# Mutating a nanobody against holo-ACP synthase

The target is holo-ACP synthase from a Chloroflexota bacterium.

Target sequence: MPQPSGWGAGNTRQTKSPVTQHMDRLEVRTGIDLVRLAEFQHSLQDGGEALLRRLFHPSEVQGASVERLAGIFAAKEAAYKALSLPKGDWHVIEIRYTPDGKPSLAFGPEYDASRVVSCDLSISHHGEYVVASVVALLRA

Starting nanobody, numbered sequentially: QVQLQESGGGLVQPGGSLRLSCAASGSVSSIVLTGWYRQPPGKQREWVATIFNDGTTDYADSVKGRFAISRDNAKNTVYLQMNDLKPEDTAVYYCNAVTFTSRSWGQGTQVTVSS

A model of the two together, with the target as the first chain:
């Protein structure tokens, strides 16, 4: 049975913004990953260019310190956990930086991002560790 | 594309010192890491030390405290300072550089530690 018209009597608040309508059916997903910098560095020296190409896009490597590369790797792992992505295909996601240095996620064309309303991440470095956290808002 | 040239090898007595140089040319800004390796007579090539493009370093246990890797960005040259040399340090020393597309090697320089 429809709701009585009393809820809408004289009230134009029934006009909804697109943002409010999206949030009515949202799921929040999170992922976190911690990388020991020395372990990442050892992997790079052993794996060389093959590992770089397995884990990263060329754009992510150009101009990037090894510390930044460790952060990008952690961010990809965190994103895979948050989005329940299959297998370790590290090219499905590209990490980009804004002019003010904030990292962001971009999805490759092979990933169906139609459910992703918003996705954000943070990367922190301290001492021996790099940590990345991803939060995603998905349509249910 | 990166080209590497090692120099600085030679004959030295036990307890002595040498400094090896690895001069890089070509696409040097693309280098992510530079490493030193060595091949002792009759043995497989083994890792010695690495310097990453953020300046951090790492060493094989057998050389920690005796060897120091460093970089001069103005000269595009990586150095390996080798102190307190021992007969077991005798080897051909190679540098390499890793980029996104390749791992490049120099031709090597001989270090001989003998009394």
């Amino acid at each position: 049975m429809p709701q009585p018209s009393g809820w809408g009597a004289g009230n134009t608040r029934q006009t909804k913004s697109p943002v409010t309508q999206h949030m009515d059916r949202l799921e929040v997903r999170t992922g976190i990953d911690l990388v020991r910098l020395a372990e990442f560095q050892h992997s790079l020296q052993d794996g060389g260019e093959a590992l770089l190409r397995r884990l990263f896009h060329p754009s992510e490597v150009q101009g990037a310190s090894v510390e930044r590369l460790a952060g990008i790797f952690a961010a990809k792992e965190a994103a895979y956990k948050a989005l329940s992505l299959p297998k370790g295909d590290w090219h499905v996601i590209e990490i980009r930086y804004t002019p003010d240095g904030k990292p962001s996620l971009a999805f490759g064309p092979e990933y169906d991002a139609s459910r992703v309303v918003s996705c954000d991440l943070s990367i922190s470095h301290h001492g021996e560790y790099v940590v990345a956290s991803v939060v995603a808002l998905l349509r249910a | 594309q990166v080209q590497l040239q090692e120099s600085g090898g030679g004959l030295v007595q036990p307890g002595g010192s040498l400094r090896l140089s690895c001069a890089a040319s070509g696409s040097v800004s693309s280098i992510v890491l530079t490493g030193w390796y060595r091949q002792p007579p009759g043995k497989q090539r083994e890792w010695v030390a690495t310097i990453f493009n953020d300046g951090t370093t790492d060493y094989a246990d057998s050389v920690k405290g005796r060897f120091a890797i460093s970089r001069d960005n103005a000269k595009n040259t990586v150095y390996l300072q080798m102190n307190d040399l021992k007969p077991e340090d005798t080897a051909v020393y190679y540098c390499n550089a890793v980029t996104f597309t390749s791992r490049s090697w120099g031709q090597g320089t001989q270090v001989t530690v003998s009394s």

All structures and binding changes described here are computational predictions, not experimental observations.

## 1. L33F

L33F, in the nanobody's CDR1, ranked about level with the starting design. Leu33 lay against the target's Leu44, and the larger phenylalanine kept that contact while also reaching Gln45. The helical surface apparently had room for a ring without rewarding it. The starting design remained the incumbent, the best design so far.

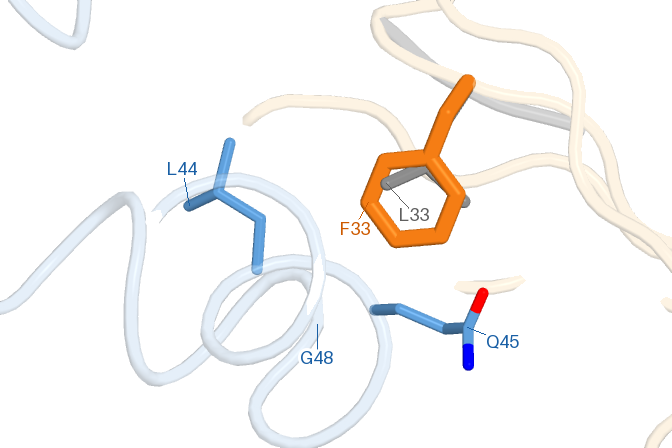
L33F near the target's Leu44, Gln45 and Gly48, with the old side chain in gray, the new one in orange and target residues in blue. Throughout, dashed lines are the polar contacts of just the one model drawn; some don't hold up in repeat predictions, and the text doesn't count them.

## 2. R103N

R103N, in CDR3, made a far poorer predicted binder and was dropped. Arg103 had donated a hydrogen bond to the backbone of the target's Gln45, whereas the asparagine variant could not be placed reliably. Asparagine is shorter and neutral, so lost reach or lost charge may have been responsible.

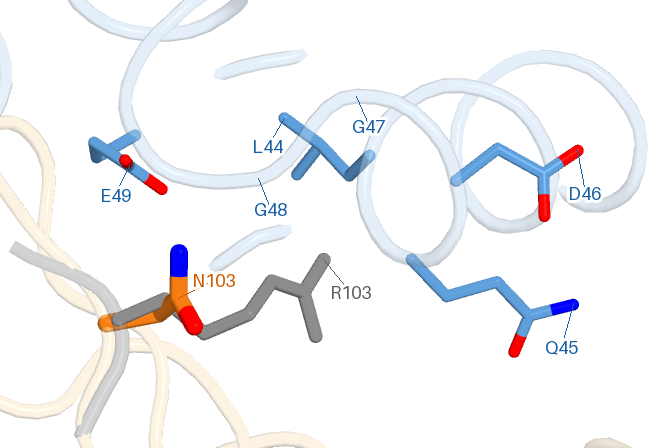
R103N, overlaid on the incumbent's pose, beside the target's Leu44 through Glu49.

## 3. T101D

With T101D, in CDR3, the modelled interface improved. Thr101 had only grazed the target's Glu49 and Arg53. Asp101 formed a hydrogen bond to Arg53 through its main chain, as did the neighboring Phe100. No salt bridge appeared, so the benefit may have come from a loop better positioned to meet the arginine. This variant became the incumbent.

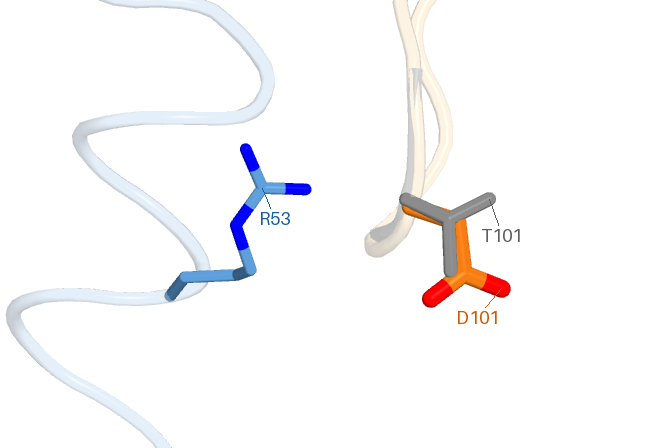
T101D beside the target's Arg53.

## 4. D58I

D58I, in CDR2, ranked better. In the incumbent, Asp58 made only marginal contact with the target's His42, while isoleucine settled against Gln41, His42 and Gln45. Although these residues are polar, their carbon chains and ring offer surfaces that a hydrophobic side chain can cover, a plausible source of the gain.

Elsewhere, the nanobody's Tyr37 gained a hydrogen bond to Gln45, Trp47 reached His42, and Phe52 reached Leu44. Its Asn53 let go of Ser65 and the Val66 backbone, and Arg103 lost its bond to the Gln45 backbone. The new incumbent carried D58I/T101D.

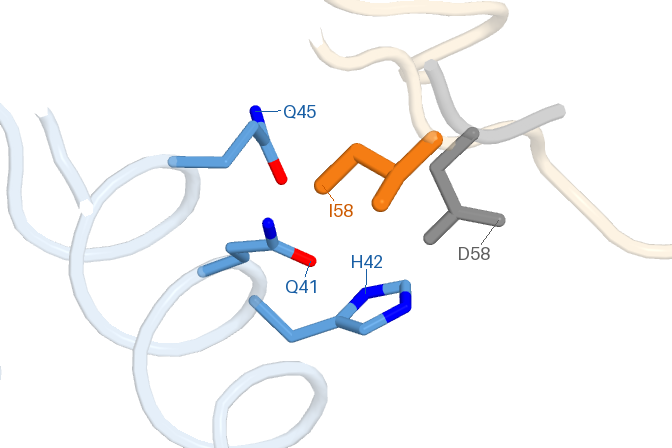
D58I with the target's Gln41, His42 and Gln45.

## 5. F100Y

F100Y left the ranking essentially unchanged. In CDR3, Phe100 sat among the target's Leu52, Arg53, His57, Pro58 and Val61. Tyrosine preserved that packing and added contact with Phe56, including a hydrogen bond to its backbone, but the main-chain bond to Arg53 was absent. The exchange may have roughly balanced out, and the incumbent stood.

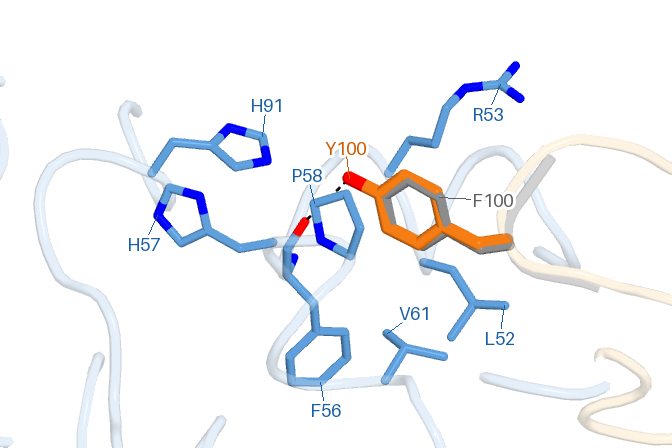
F100Y among the target's Leu52, Arg53, Phe56, His57, Pro58 and Val61.

## 6. F52A

F52A, in CDR2, ranked about the same as the incumbent, which was kept. Phe52 had touched the target's Gln41, Leu44 and Val66, and alanine gave up only Leu44. The nanobody's Leu33 picked up Gln41, Gln45 and Val66, while Tyr37, Trp47 and Ile58 lost interactions with Gln45. A neighbor thus seemed able to compensate for the missing ring.

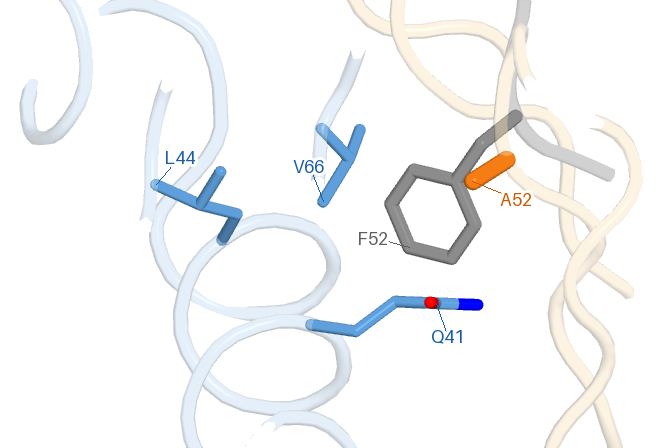
F52A with the target's Gln41, Leu44 and Val66.

## 7. N53S/T56G/I58S/D101R

N53S/T56G/I58S/D101R ranked far worse and was discarded. In the incumbent's CDR2, Asn53 had hydrogen-bonded to the backbone of the target's Ala64, Thr56 had bonded to Gln41, and Ile58 had covered the adjoining helix surface. The variant shortened all three, put a positive charge near the target's Arg53, and had no dependable binding pose. Lost contacts and repulsion were both plausible causes, but could not be separated.

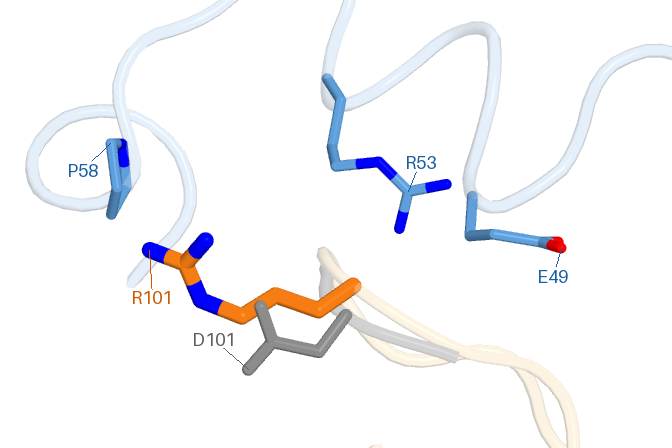
D101R, overlaid on the incumbent's pose, near the target's Glu49, Arg53 and Pro58.

## 8. T50A

T50A, in CDR2, made little difference to predicted binding. Thr50 had rested against the target's Gln45, which alanine scarcely reached. The contact seemed dispensable, perhaps because other nanobody residues already surrounded that glutamine. The incumbent stayed in place.

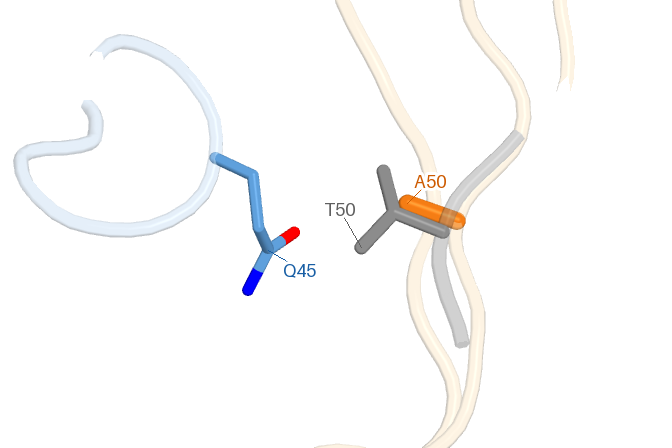
T50A beside the target's Gln45.

## 9. L33I/V98T/F100L/D101E

Under L33I/V98T/F100L/D101E, the modelled interface deteriorated sharply. Most contacts nevertheless survived: Ile33 still met the target's Leu44, Thr98 still met Gly48 and Glu49, and both Leu100 and Glu101 kept their main-chain bonds to Arg53. Leu100 did lose the contact with His57.

The contacts explained little of so large a drop. Removing the ring at 100 or making position 98 polar may have contributed, but neither was tested alone. None of these mutations was kept.

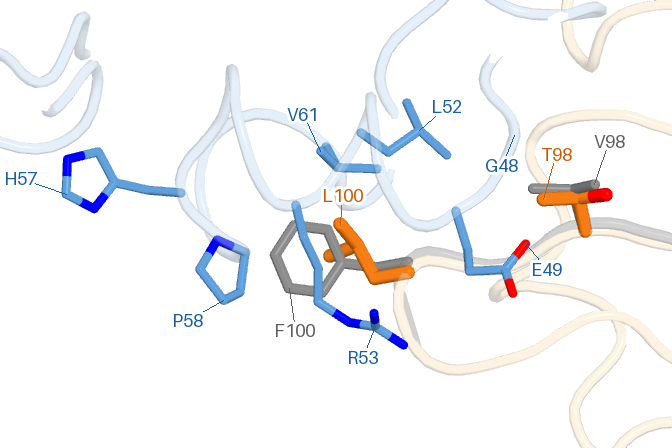
F100L and V98T with the target's Gly48, Glu49, Leu52, Arg53, His57, Pro58 and Val61.

## 10. R103K

R103K ranked on a par with the incumbent and did not replace it. Arg103 by now formed a salt bridge with the target's Glu49, and lysine lay against that glutamate without forming one. Together with the asparagine result, this suggested that a long, positive side chain mattered more than any particular bond.

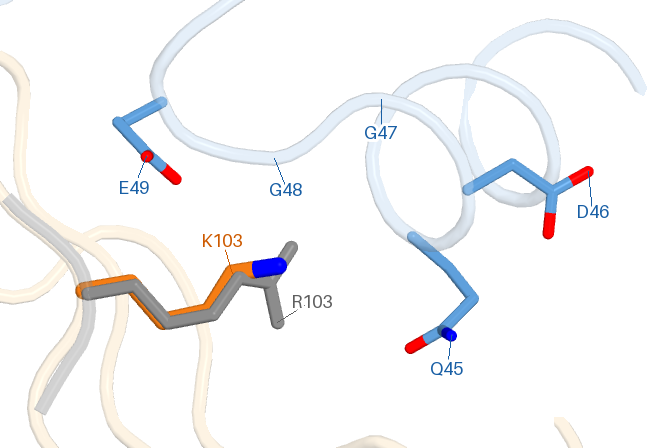
R103K beside the target's Gln45 through Glu49.

## 11. I58S

I58S was a poorer predicted binder. Where isoleucine had covered the target's Gln41, His42 and Gln45, serine only brushed Gln45. The nanobody's Tyr37 lost its bond to Gln45 and Trp47 lost contact with His42, although Arg103 regained its bond to the Gln45 backbone. This undid much of what D58I had brought, supporting the inference that position 58 benefited from hydrophobic bulk. Ile58 was retained.

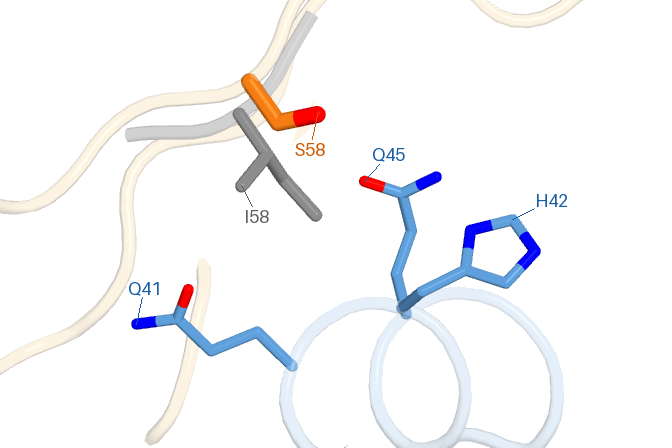
I58S with the target's Gln41, His42 and Gln45.

## 12. N53S/T56A/I58S/D101R

N53S/T56A/I58S/D101R ranked far below the incumbent and was set aside. It differed from variant 7 only in having alanine instead of glycine at 56, and its placement was again uncertain. Alanine, like glycine, lacks the hydroxyl with which Thr56 could bond to the target's Gln41. I58S had been unfavorable alone, but the larger drop here suggested that the other mutations added to the damage.

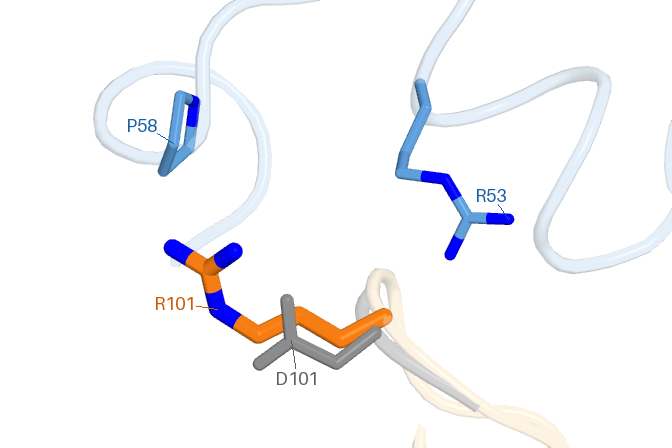
D101R, overlaid on the incumbent's pose, near the target's Arg53 and Pro58.

## 13. D54H

Predicted binding deteriorated greatly with D54H, in CDR2. Asp54 had touched the target's Ser65 and hydrogen-bonded to the backbone of Val66. With histidine, no credible pose emerged. The bulkier ring may have been hard to fit where CDR2 met the target's backbone. The incumbent was unchanged.

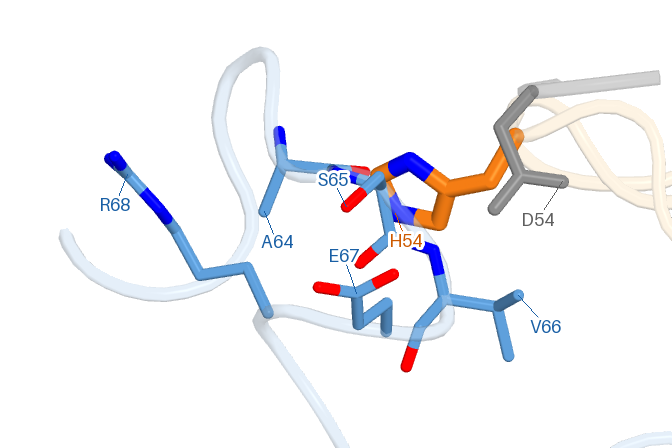
D54H, overlaid on the incumbent's pose, beside the target's Ala64 through Arg68.

## 14. V98H

V98H, in CDR3, ranked much worse and was not carried forward. Val98 had fitted against the target's Gly48 and Glu49. Histidine kept only Gly48, and the nanobody's Arg103 lost its salt bridge to Glu49. Because glycine has no side chain, it allows a close approach, which probably suited compact valine better than a larger, polar ring.

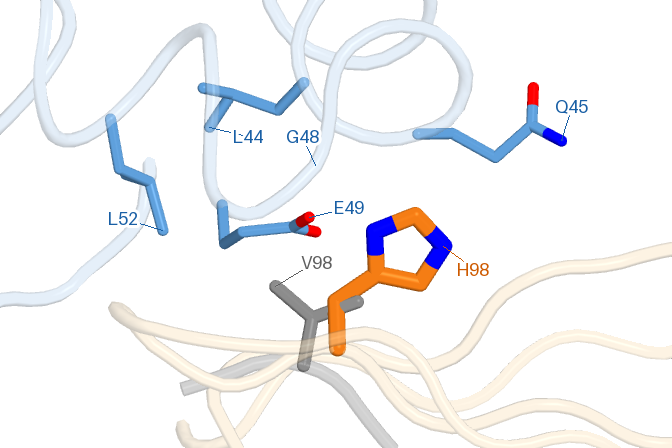
V98H with the target's Leu44, Gln45, Gly48, Glu49 and Leu52.

## 15. Y59Q

The modelled interface neither improved nor deteriorated appreciably with Y59Q. Tyr59, in CDR2, had hardly reached the target's His42, and glutamine made no lasting contact. The nanobody's Asn53 gained a bond to the Val66 backbone while Asp54 lost contact with Ser65. Position 59 appeared peripheral, and the incumbent was retained.

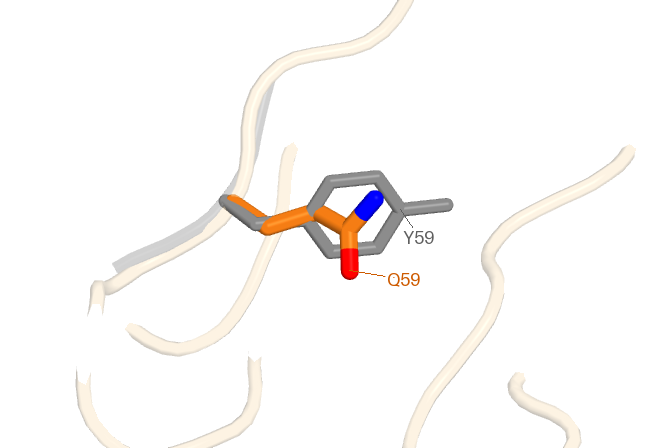
Y59Q, with no target residue close enough to be drawn.

## 16. F52Y/N53L/Y59S/F100W

F52Y/N53L/Y59S/F100W was a much poorer predicted binder. The nanobody shifted on the target, and none of the mutated CDR2 residues held a stable contact. Position 52 lost the target's Gln41, Leu44 and Val66, and Leu53 had no side-chain amide to bond with the Ala64 backbone. Trp100 stayed against Arg53, His57, Pro58 and Val61, but lost Leu52 and the main-chain bond to Arg53. No single mutation could be blamed, and all were dropped.

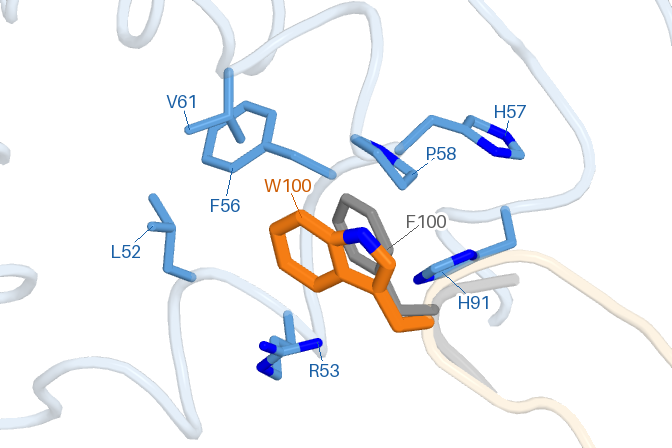
F100W, with the incumbent overlaid on the variant's pose, among the target's Leu52, Arg53, Phe56, His57, Pro58 and Val61.

## 17. L33F/D54G/F100Y/D101N

L33F/D54G/F100Y/D101N ranked better and became the incumbent. Phe33 added the target's Gln45 to its Leu44 contact. Tyr100 bonded to the Phe56 backbone, this time keeping the main-chain bond to Arg53. Asn101 also kept its bond to Arg53, so that interaction did not require a negative charge.

Gly54 gave up the bond to the target's Val66 and only skimmed Ser65. Meanwhile, the nanobody's Asn53 gained contact with Ala64 and a bond to the Gly63 backbone, and Val32 reached Val61. Glycine may have let CDR2 settle differently. L33F and F100Y had each been neutral alone, and the other mutations were never isolated, so the gain could be assigned only to the combination.

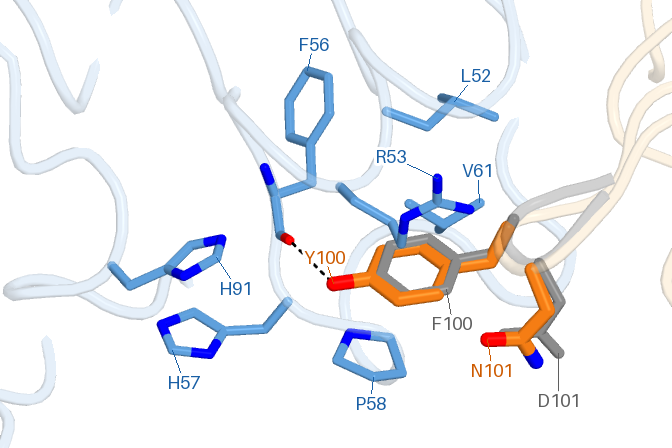
F100Y and D101N with the target's Leu52, Arg53, Phe56, His57, Pro58 and Val61.

## The resulting design

Variant 17 was the best overall. It carried L33F/D54G/D58I/F100Y/T101N relative to the starting nanobody, ranked far better than it, and had a confidently predicted interface.

Final sequence: QVQLQESGGGLVQPGGSLRLSCAASGSVSSIVFTGWYRQPPGKQREWVATIFNGGTTIYADSVKGRFAISRDNAKNTVYLQMNDLKPEDTAVYYCNAVTYNSRSWGQGTQVTVSS

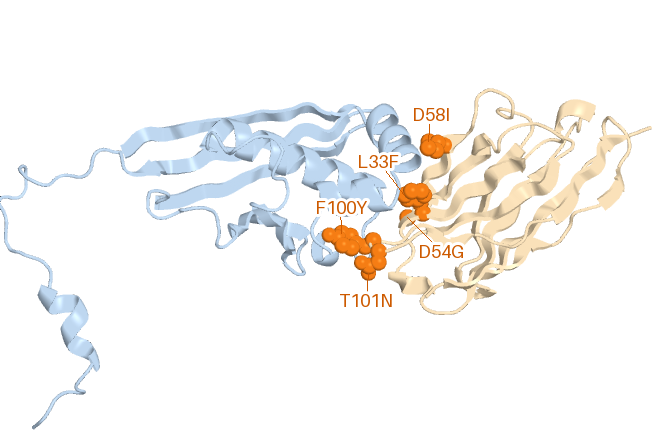
The whole final complex, with the target in pale blue, the nanobody in pale orange and the side chains that differ from the start as orange spheres.

## What the predictions favored

Along the target's Gln41 to Gln45 helix, the predictions favored hydrophobic coverage, most clearly isoleucine over aspartate or serine at nanobody position 58. The nanobody's Tyr37, Trp47 and Thr50 supplied hydrogen bonds to Gln45. Position 33 accepted leucine or phenylalanine, and alanine was tolerated at either 50 or 52.

In CDR3, they favored phenylalanine or tyrosine at 100, in the patch running from the target's Leu52 to Val61. Aspartate or asparagine at 101 accompanied main-chain bonding to Arg53. Compact valine at 98 suited the target's Gly48 and Glu49, as did a long, positive arginine or lysine at 103 beside Glu49. In CDR2, the best design used Asn53 to bond to the target's Gly63 and Ala64 backbone, with a small residue at 54 and Thr56 bonding to Glu67.

The clearest substitutions to avoid were histidine at 54 or 98, asparagine at 103 and serine at 58. Replacing Asn53 or Thr56, leucine or tryptophan at 100, and arginine or glutamate at 101 were also suspect, though these appeared only in poorly ranked combinations.